The target is a thioesterase superfamily protein from Nostocales.

Target sequence: MNFELVSLQLQVRPNDLDSFGHVNNATVLEYLETGRWHWLKQHNLQGKQKILPVVARIEVNYRKEIILENVMIHTKLESDKKASNYQANFWQSIEIIKEGNPLVAVEARIKLVFIDSTKRTLRTLQEFLEGANDNTLTT

Starting nanobody (VHH), numbered sequentially along the chain: QLQLVESGGGLVQAGGSLRLSCTASGSVYREGWFRQGPGKEREFVAVIYISNGITYYVDSVKGRFTISRDNAKNTLYLQMNSLKSEDTAVYYCAARTFSPDAREYWGKGTRVTVSS

In silico complex, binder last:
Amino acid sequence: MNFELVSLQLQVRPNDLDSFGHVNNATVLEYLETGRWHWLKQHNLQGKQKILPVVARIEVNYRKEIILENVMIHTKLESDKKASNYQANFWQSIEIIKEGNPLVAVEARIKLVFIDSTKRTLRTLQEFLEGANDNTLTT
Amino acid sequence: QLQLVESGGGLVQAGGSLRLSCTASGSVYREGWFRQGPGKEREFVAVIYISNGITYYVDSVKGRFTISRDNAKNTLYLQMNSLKSEDTAVYYCAARTFSPDAREYWGKGTRVTVSS
Repeated sequence: MNFELVSLQLQVRPNDLDSFGHVNNATVLEYLETGRWHWLKQHNLQGKQKILPVVARIEVNYRKEIILENVMIHTKLESDKKASNYQANFWQSIEIIKEGNPLVAVEARIKLVFIDSTKRTLRTLQEFLEGANDNTLTT
Repeated sequence: QLQLVESGGGLVQAGGSLRLSCTASGSVYREGWFRQGPGKEREFVAVIYISNGITYYVDSVKGRFTISRDNAKNTLYLQMNSLKSEDTAVYYCAARTFSPDAREYWGKGTRVTVSS
């Protein structure tokens, strides 16, 4: 399967802002998570699965403040062949439009691992991808 | 290296139309047009996000310019209608590839001259 970069536009809500009128650092993590769910949806990897993706590591660079505005969240599955069979690494960014220019406000790397929901054992990325493609996850 | 090749610039009368093209040599996630008028700094014109087709325009061109893309040809377009003398500029194609270094790539530009 080939996976494309997926972009999601998201409207910042007033409730997302701190007392300085900026998006809270923890809320940025929620935006990134929303982007990964959208990526799963666009690749038909959303839905009932026996194998669950779980975040194991998050690295974030906060480059620009985000205010009450629209943002564009970009999500791409890293294709590095050196990556572990048991991990998926996502590259994500959040862009804003400032004075007419698209600018990168946030950059992130997210490591996922995959857990069998019943046995709670580690599973491979390939097993997760194949399970979603089968449409008929049983047992 | 990503290569961007613009075409379609020229001389046109005010009120006229012109279509710019930009062909990319590789995959991009965001493409856009910038312009630099005589004695001015380079300014944003329009951008399109490849994944979802969402576009943004600078206010001065809204309703007159349309950015679009032919994904099969890997080619970006800017349809410029109702051209004004202030649209006179060198127009640059710009694109962003997905990479850890977040690099922006630029074409060499194509000149548009709008005569009054």

All structures and binding effects here come from computer modelling, and none has been measured.

## Trial 1: I54T

I54T is predicted to bind worse than the starting design, which remains the current lead. Binder I54 rests against target Q9 and M72, whereas threonine makes no lasting contact. Binder R30 also loses its salt bridge to target E95. The shorter, more polar side chain probably covers this patch less well.

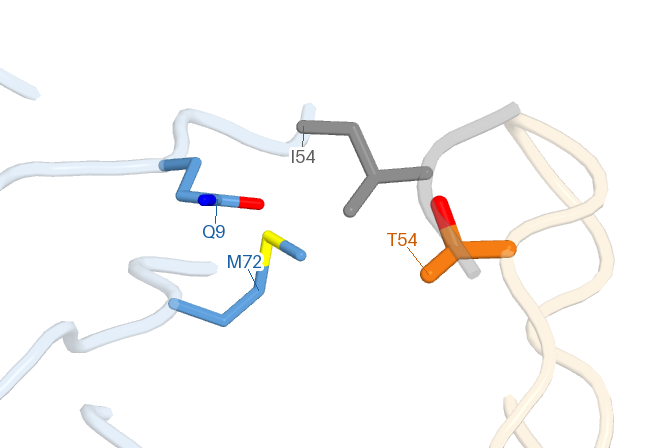
I54T beside target Q9 and M72, with the old side chain in gray, the new one in orange and target residues in blue. The close-ups each come from a single predicted structure, whose polar contacts are dashed; the discussion ignores those that don't recur across predictions.

## Trial 2: Y29R

Y29R is a much poorer predicted binder. In the current lead, the tyrosine lies against target L5 and H74 and hydrogen bonds to target E95. The variant cannot be placed reliably, so its contacts are unknown. Arginine could in principle pair with glutamate, but it seems a poor substitute for the ring.

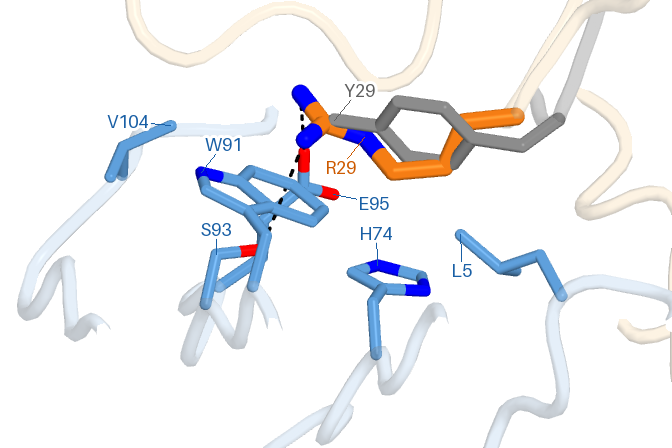
Y29R near target L5, H74, W91 and E95.

## Trial 3: R30L+F98E

With R30L+F98E, the nanobody is predicted to bind far worse, and its position on the target is uncertain. Leucine cannot keep the salt bridge from binder R30 to target E95. Glutamate puts a charge where binder F98 meets target L5, K76 and W91, a largely nonpolar surface. Either change could be responsible.

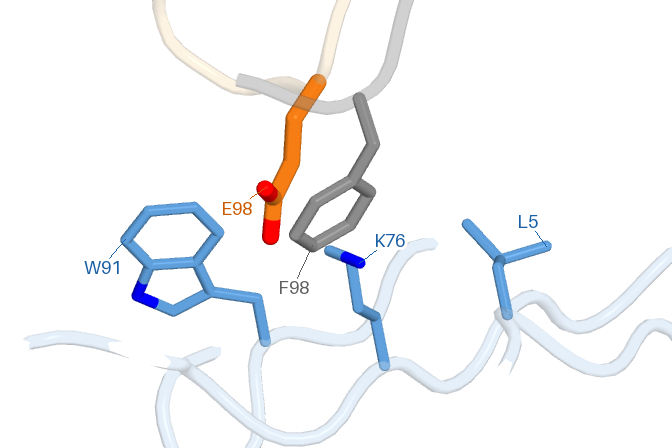
F98E overlaid on the earlier design's pose, with target L5, K76 and W91.

## Trial 4: Y49N+F98Y

Y49N+F98Y gives a far poorer predicted binder, with no dependable model of the complex. Binder Y49 normally covers target M72 and H74 while hydrogen bonding to target E95. Asparagine is probably too short to do both jobs, although this trial does not separate its effect from that of F98Y.

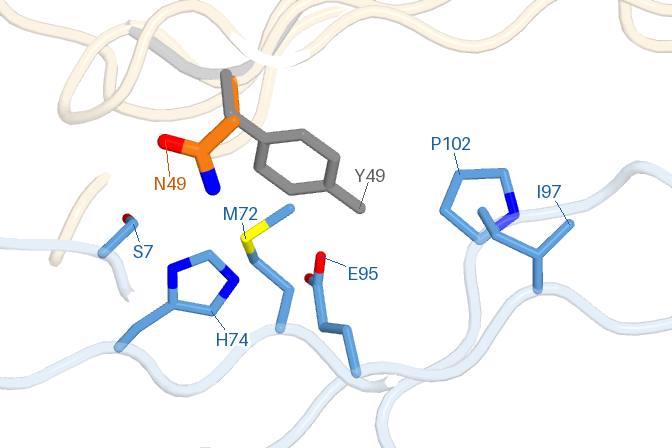
Y49N placed on the earlier design's pose, near target M72, H74 and E95.

## Trial 5: Y29S+I54R

Y29S+I54R is predicted to bind much worse than the current lead. No reliable bound arrangement emerges, leaving only the old contacts to reason from. Serine keeps a hydroxyl but lacks the ring that meets target L5 and H74, and arginine brings a long, charged chain to the site beside target Q9 and M72.

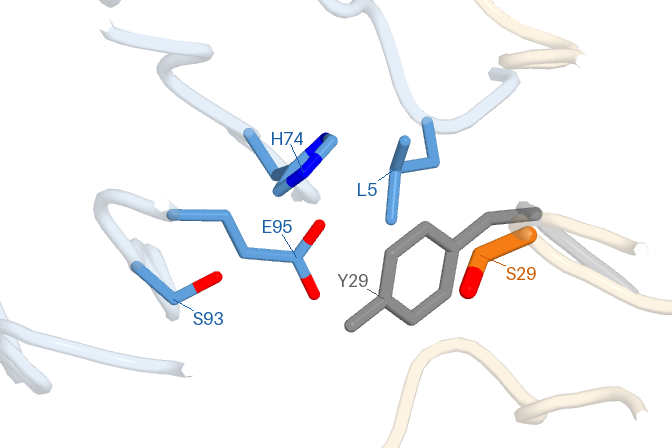
Y29S superimposed on the earlier design's pose, with target L5, H74, S93 and E95.

## Trial 6: I50V+F98Y

I50V+F98Y is a better predicted binder and becomes the current lead. Binder position 50 has no persistent target contact before or after. Binder Y98 stays against target K76 and W91, though not L5 in this model. Target W91 gains binder Y29 as a neighbour and loses binder P100, while binder F44 reaches target N101. These shifts do not show which change helps.

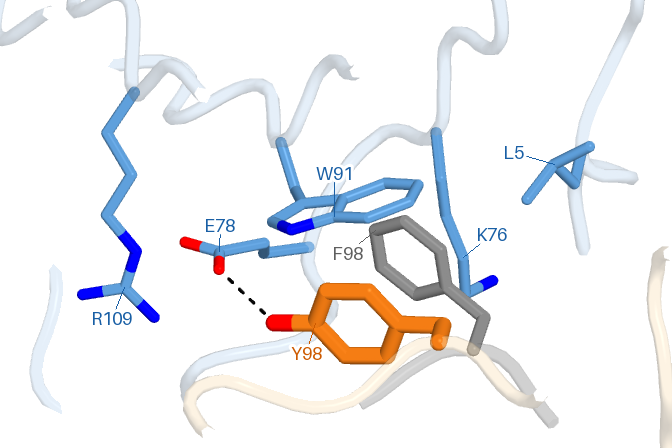
F98Y among target L5, K76, E78, W91 and R109.

## Trial 7: S99G

Adding S99G yields a better predicted binder, so the current lead now carries I50V+F98Y+S99G. Serine only grazes target W91, but the glycine backbone hydrogen bonds to it. Binder A102 also settles against that tryptophan, and binder Y29 against target E95. Glycine's backbone freedom may let the loop fit more closely.

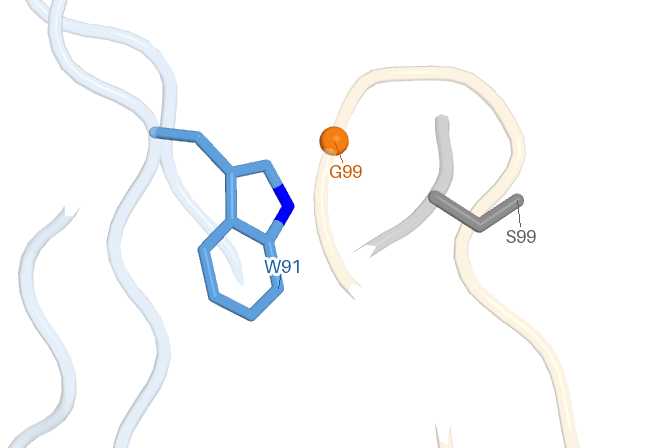
S99G next to target W91.

## Trial 8: Y29K

The Y29K variant is predicted to bind far worse. Lysine still touches target L5 and H74 and forms a salt bridge with target E95 in place of the hydrogen bond. However, binder positions 29, 98 and 102 all lose contact with target W91, even as binder P100 gains it. A new charge pair apparently cannot replace tyrosine's broad, flat surface.

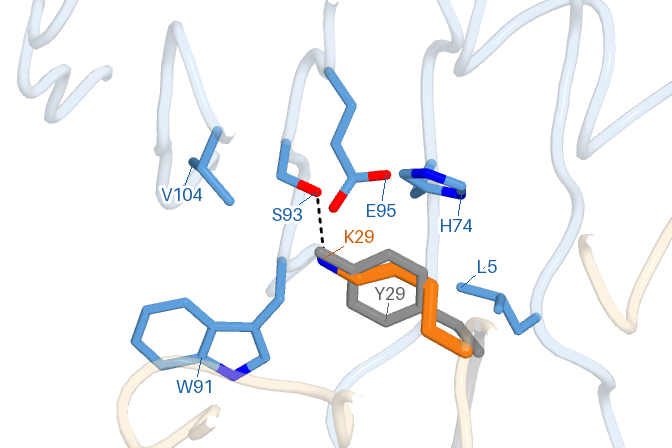
Y29K with target L5, H74, W91 and E95.

## Trial 9: R30M

R30M makes the nanobody a poorer predicted binder. Methionine keeps the contact with target P102 but gives up the salt bridge to target E95. Binder R96 pairs with that glutamate instead, leaving target E107 and V104. The result suggests that position 30 benefits from positive charge as well as length.

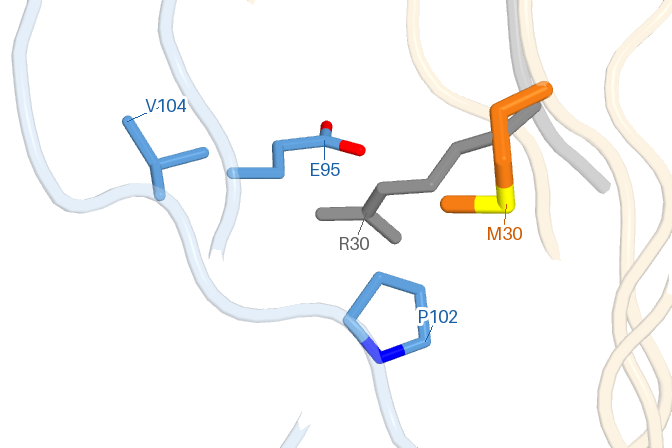
R30M beside target E95, P102 and V104.

## Trial 10: V47I+Y98K

Together, V47I+Y98K give a poorer predicted binder. Either residue at binder position 47 touches target P102, although binder F44 now loses target N101 and P102. In the current lead, binder Y98 meets target L5, K76 and W91, and lysine drops the tryptophan contact. Lost aromatic packing is a plausible cause, as is the disturbance around binder F44.

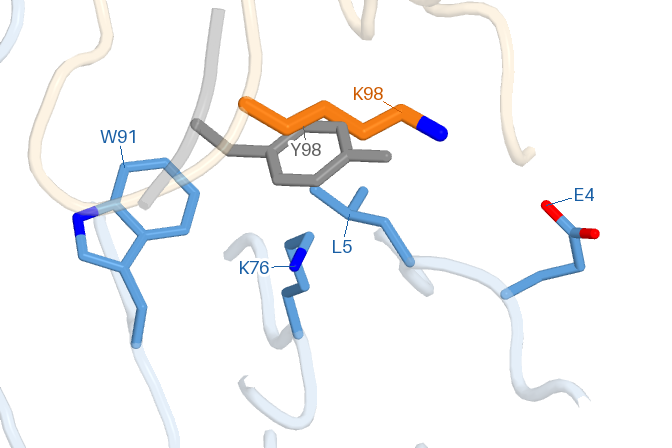
Y98K near target E4, L5, K76 and W91.

## Trial 11: R30K+R96W

R30K+R96W is predicted to bind about as well as the current lead and is not carried forward. Binder K30 preserves the salt bridge to target E95, and binder Y49 picks up the packing against target E95 and P102 that arginine supplied. Binder W96 makes no stable contact, giving up target V104 and a salt bridge to target E107, but also removing a like charge near target R63. These gains and losses may cancel.

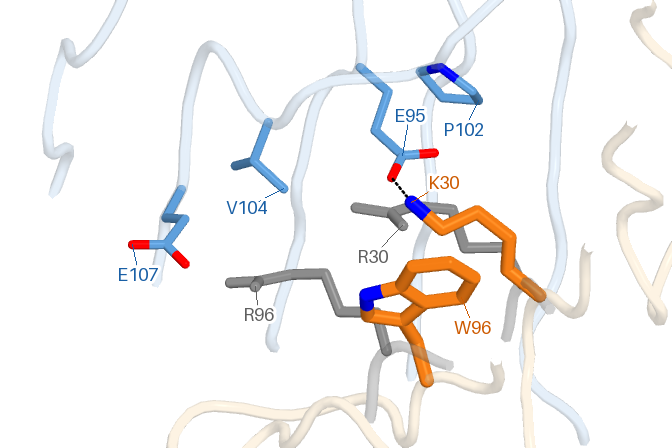
R30K+R96W with target E95, P102, V104 and E107.

## Trial 12: R30K+S51V

R30K+S51V is a much poorer predicted binder. Binder K30 again pairs with target E95. Binder S51 sits against target V6 and S7 and hydrogen bonds to the latter's backbone, whereas valine touches target L5 instead. Nearby, binder I54 and Y56 both lose target Q9. Loss of the serine hydroxyl is the likelier cause, though S51V is not tested alone.

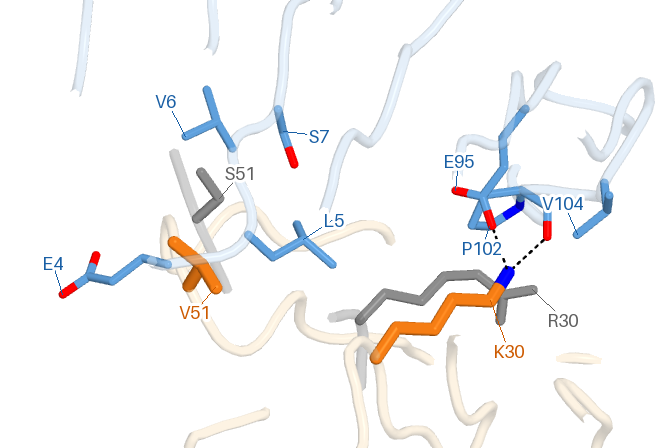
R30K+S51V with target L5, V6, S7, E95 and P102.

## Trial 13: S51Q+A102Q

With S51Q+A102Q, the design is predicted to bind far worse. Binder Q51 keeps the hydrogen bond to the target S7 backbone, while its packing moves from target V6 and S7 to L5 and V6. Binder Q102 retains target W91 and adds a hydrogen bond to target E107. The contacts do not explain so large a drop.

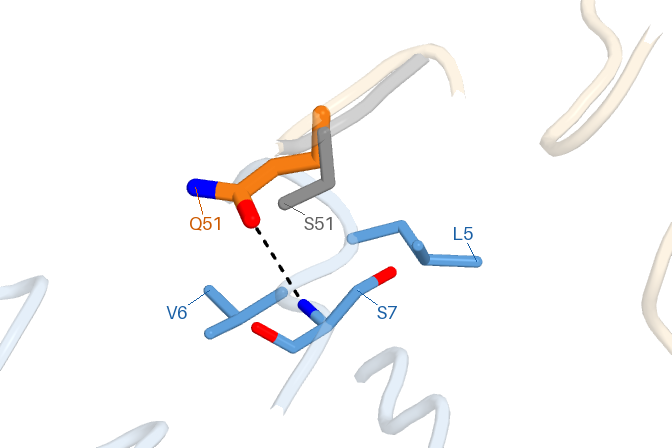
S51Q alongside target L5, V6 and S7.

## Trial 14: Y29W+V47H

Y29W+V47H is predicted to bind much worse. Tryptophan covers target L5, H74, W91 and E95 as tyrosine does, but lacks the hydrogen bond to the glutamate. Binder H47 keeps target P102 and bonds to the target G100 backbone, while binder F44 loses target P102. An aromatic ring alone may be insufficient at position 29, although the histidine could also contribute.

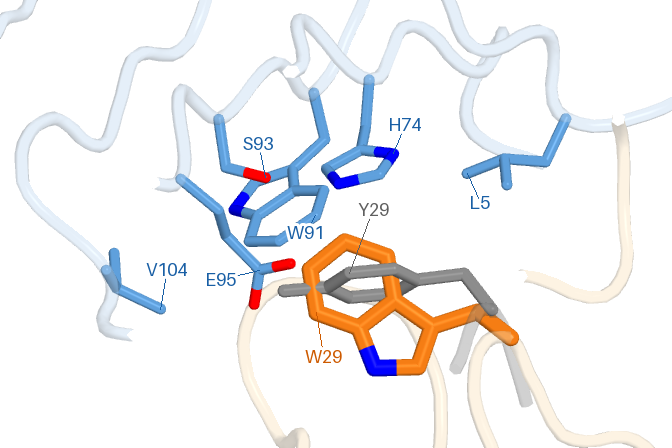
Y29W among target L5, H74, W91 and E95.

## Trial 15: R30K+I54V

The R30K+I54V variant is a poorer predicted binder. Lysine holds the salt bridge to target E95 but loses arginine's packing, and valine reaches target M72 but no longer Q9. The effects are not separated, yet the result agrees with I54T in suggesting that position 54 needs isoleucine's reach.

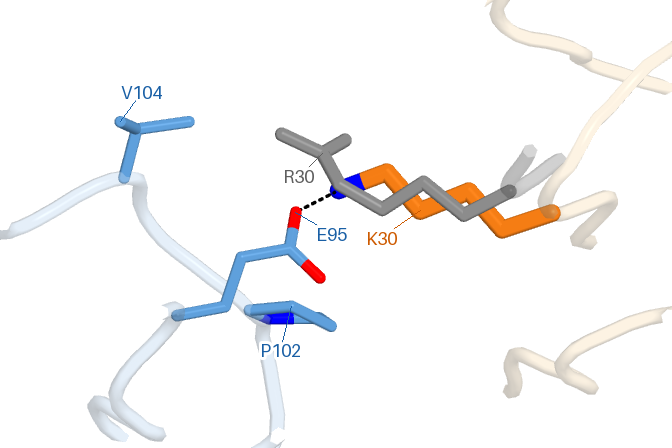
R30K near target E95, P102 and V104.

## Trial 16: E31M+Y98F

E31M+Y98F is predicted to bind better and takes over as the current lead. Binder F98 keeps target L5, K76 and W91 and extends to target H74, Q92 and S93, perhaps because the ring seats more deeply without a hydroxyl. Binder P100 regains target W91. Neither residue at binder position 31 contacts the target consistently, but an indirect effect is possible, so the credit belongs to the pair.

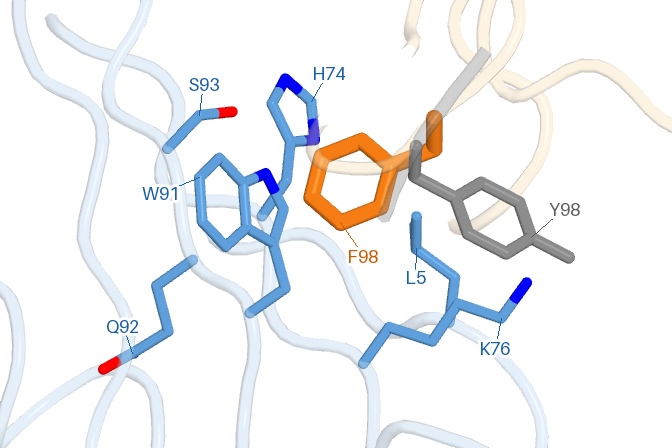
Y98F with target L5, H74, K76, W91, Q92 and S93.

## Trial 17: N52D+F98M

N52D+F98M produces a far poorer predicted binder. Binder N52 hydrogen bonds to the target S7 backbone, while aspartate only brushes target S7 and M72. Binder S51 also loses its packing against target V6 and S7, and binder I54 loses target Q9. Methionine retains most of the phenylalanine's neighbours and adds a backbone hydrogen bond to target K76. This points tentatively to N52D, since aspartate lacks asparagine's hydrogen bond donor, but the lost ring may matter too.

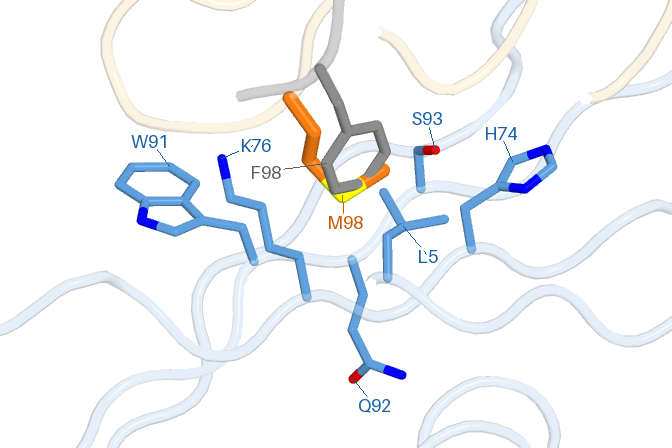
F98M beside target L5, H74, K76, W91, Q92 and S93.

## Trial 18: F98Y+G99S

F98Y+G99S is a comparable predicted binder, and the current lead stands. Tyrosine keeps target L5, K76 and W91 but gives up H74, Q92 and S93. Binder G99 only skims target W91 in this background, whereas serine rests against it and hydrogen bonds to target E78. The serine's contacts may offset those the ring loses.

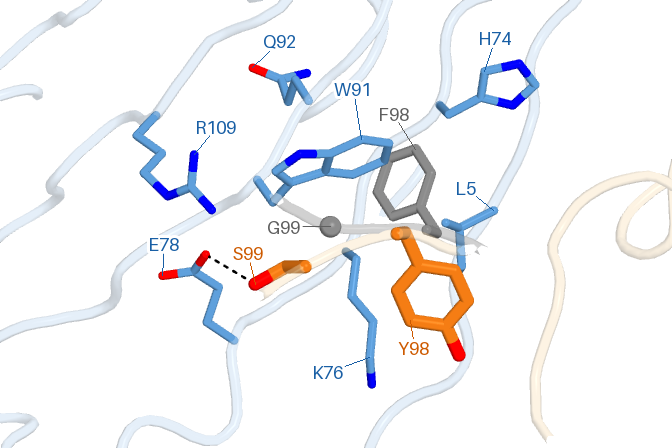
F98Y+G99S near target L5, H74, K76, E78 and W91.

## Overall best design

The highest-ranked variant is that of trial 16, a far better predicted binder than the start. It carries E31M+I50V+S99G, with position 98 back at phenylalanine.

Final sequence: QLQLVESGGGLVQAGGSLRLSCTASGSVYRMGWFRQGPGKEREFVAVIYVSNGITYYVDSVKGRFTISRDNAKNTLYLQMNSLKSEDTAVYYCAARTFGPDAREYWGKGTRVTVSS

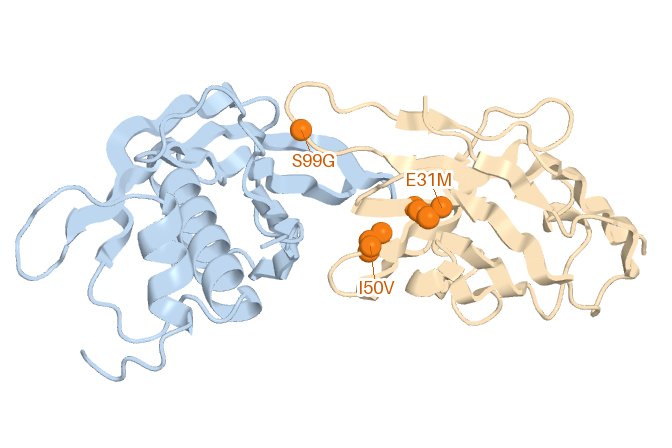
The whole final complex, with the target in pale blue, the binder in pale orange and side chains that differ from the start as orange spheres.

## What this target wants from a binder

The predictions favor an interface built around target E95 and the strand surface beside it. Binder Y29 and Y49 each combine ring packing against target H74 with a hydrogen bond to that glutamate. Position 30 does best with a positive charge to pair with it: arginine is retained, and lysine appears tolerable in one combination.

At binder position 98, the predictions favor an aromatic ring against target L5, K76 and W91. Phenylalanine and tyrosine both serve, and no trial isolates the difference. Glycine at binder position 99 improves predicted binding in the background where it is tested alone, though serine remains workable in another. Binder M31 and V50 make no steady contact, and their individual value is unknown.

Along target V6 to Q9, the favored binder residues are a small, hydrogen-bonding S51, a neutral amide at N52 and a hydrophobic I54 long enough to span target Q9 and M72. Binder Y56 also bonds to target Q9 but is never varied.

Single changes argue against a positive charge in place of binder Y29, an uncharged residue at position 30 and a small polar one at 54. Paired changes caution, less directly, against shortening Y49, replacing S51 or N52, and removing the ring at 98. An added salt bridge or hydrogen bond does not ensure better predicted binding, especially when existing packing is lost.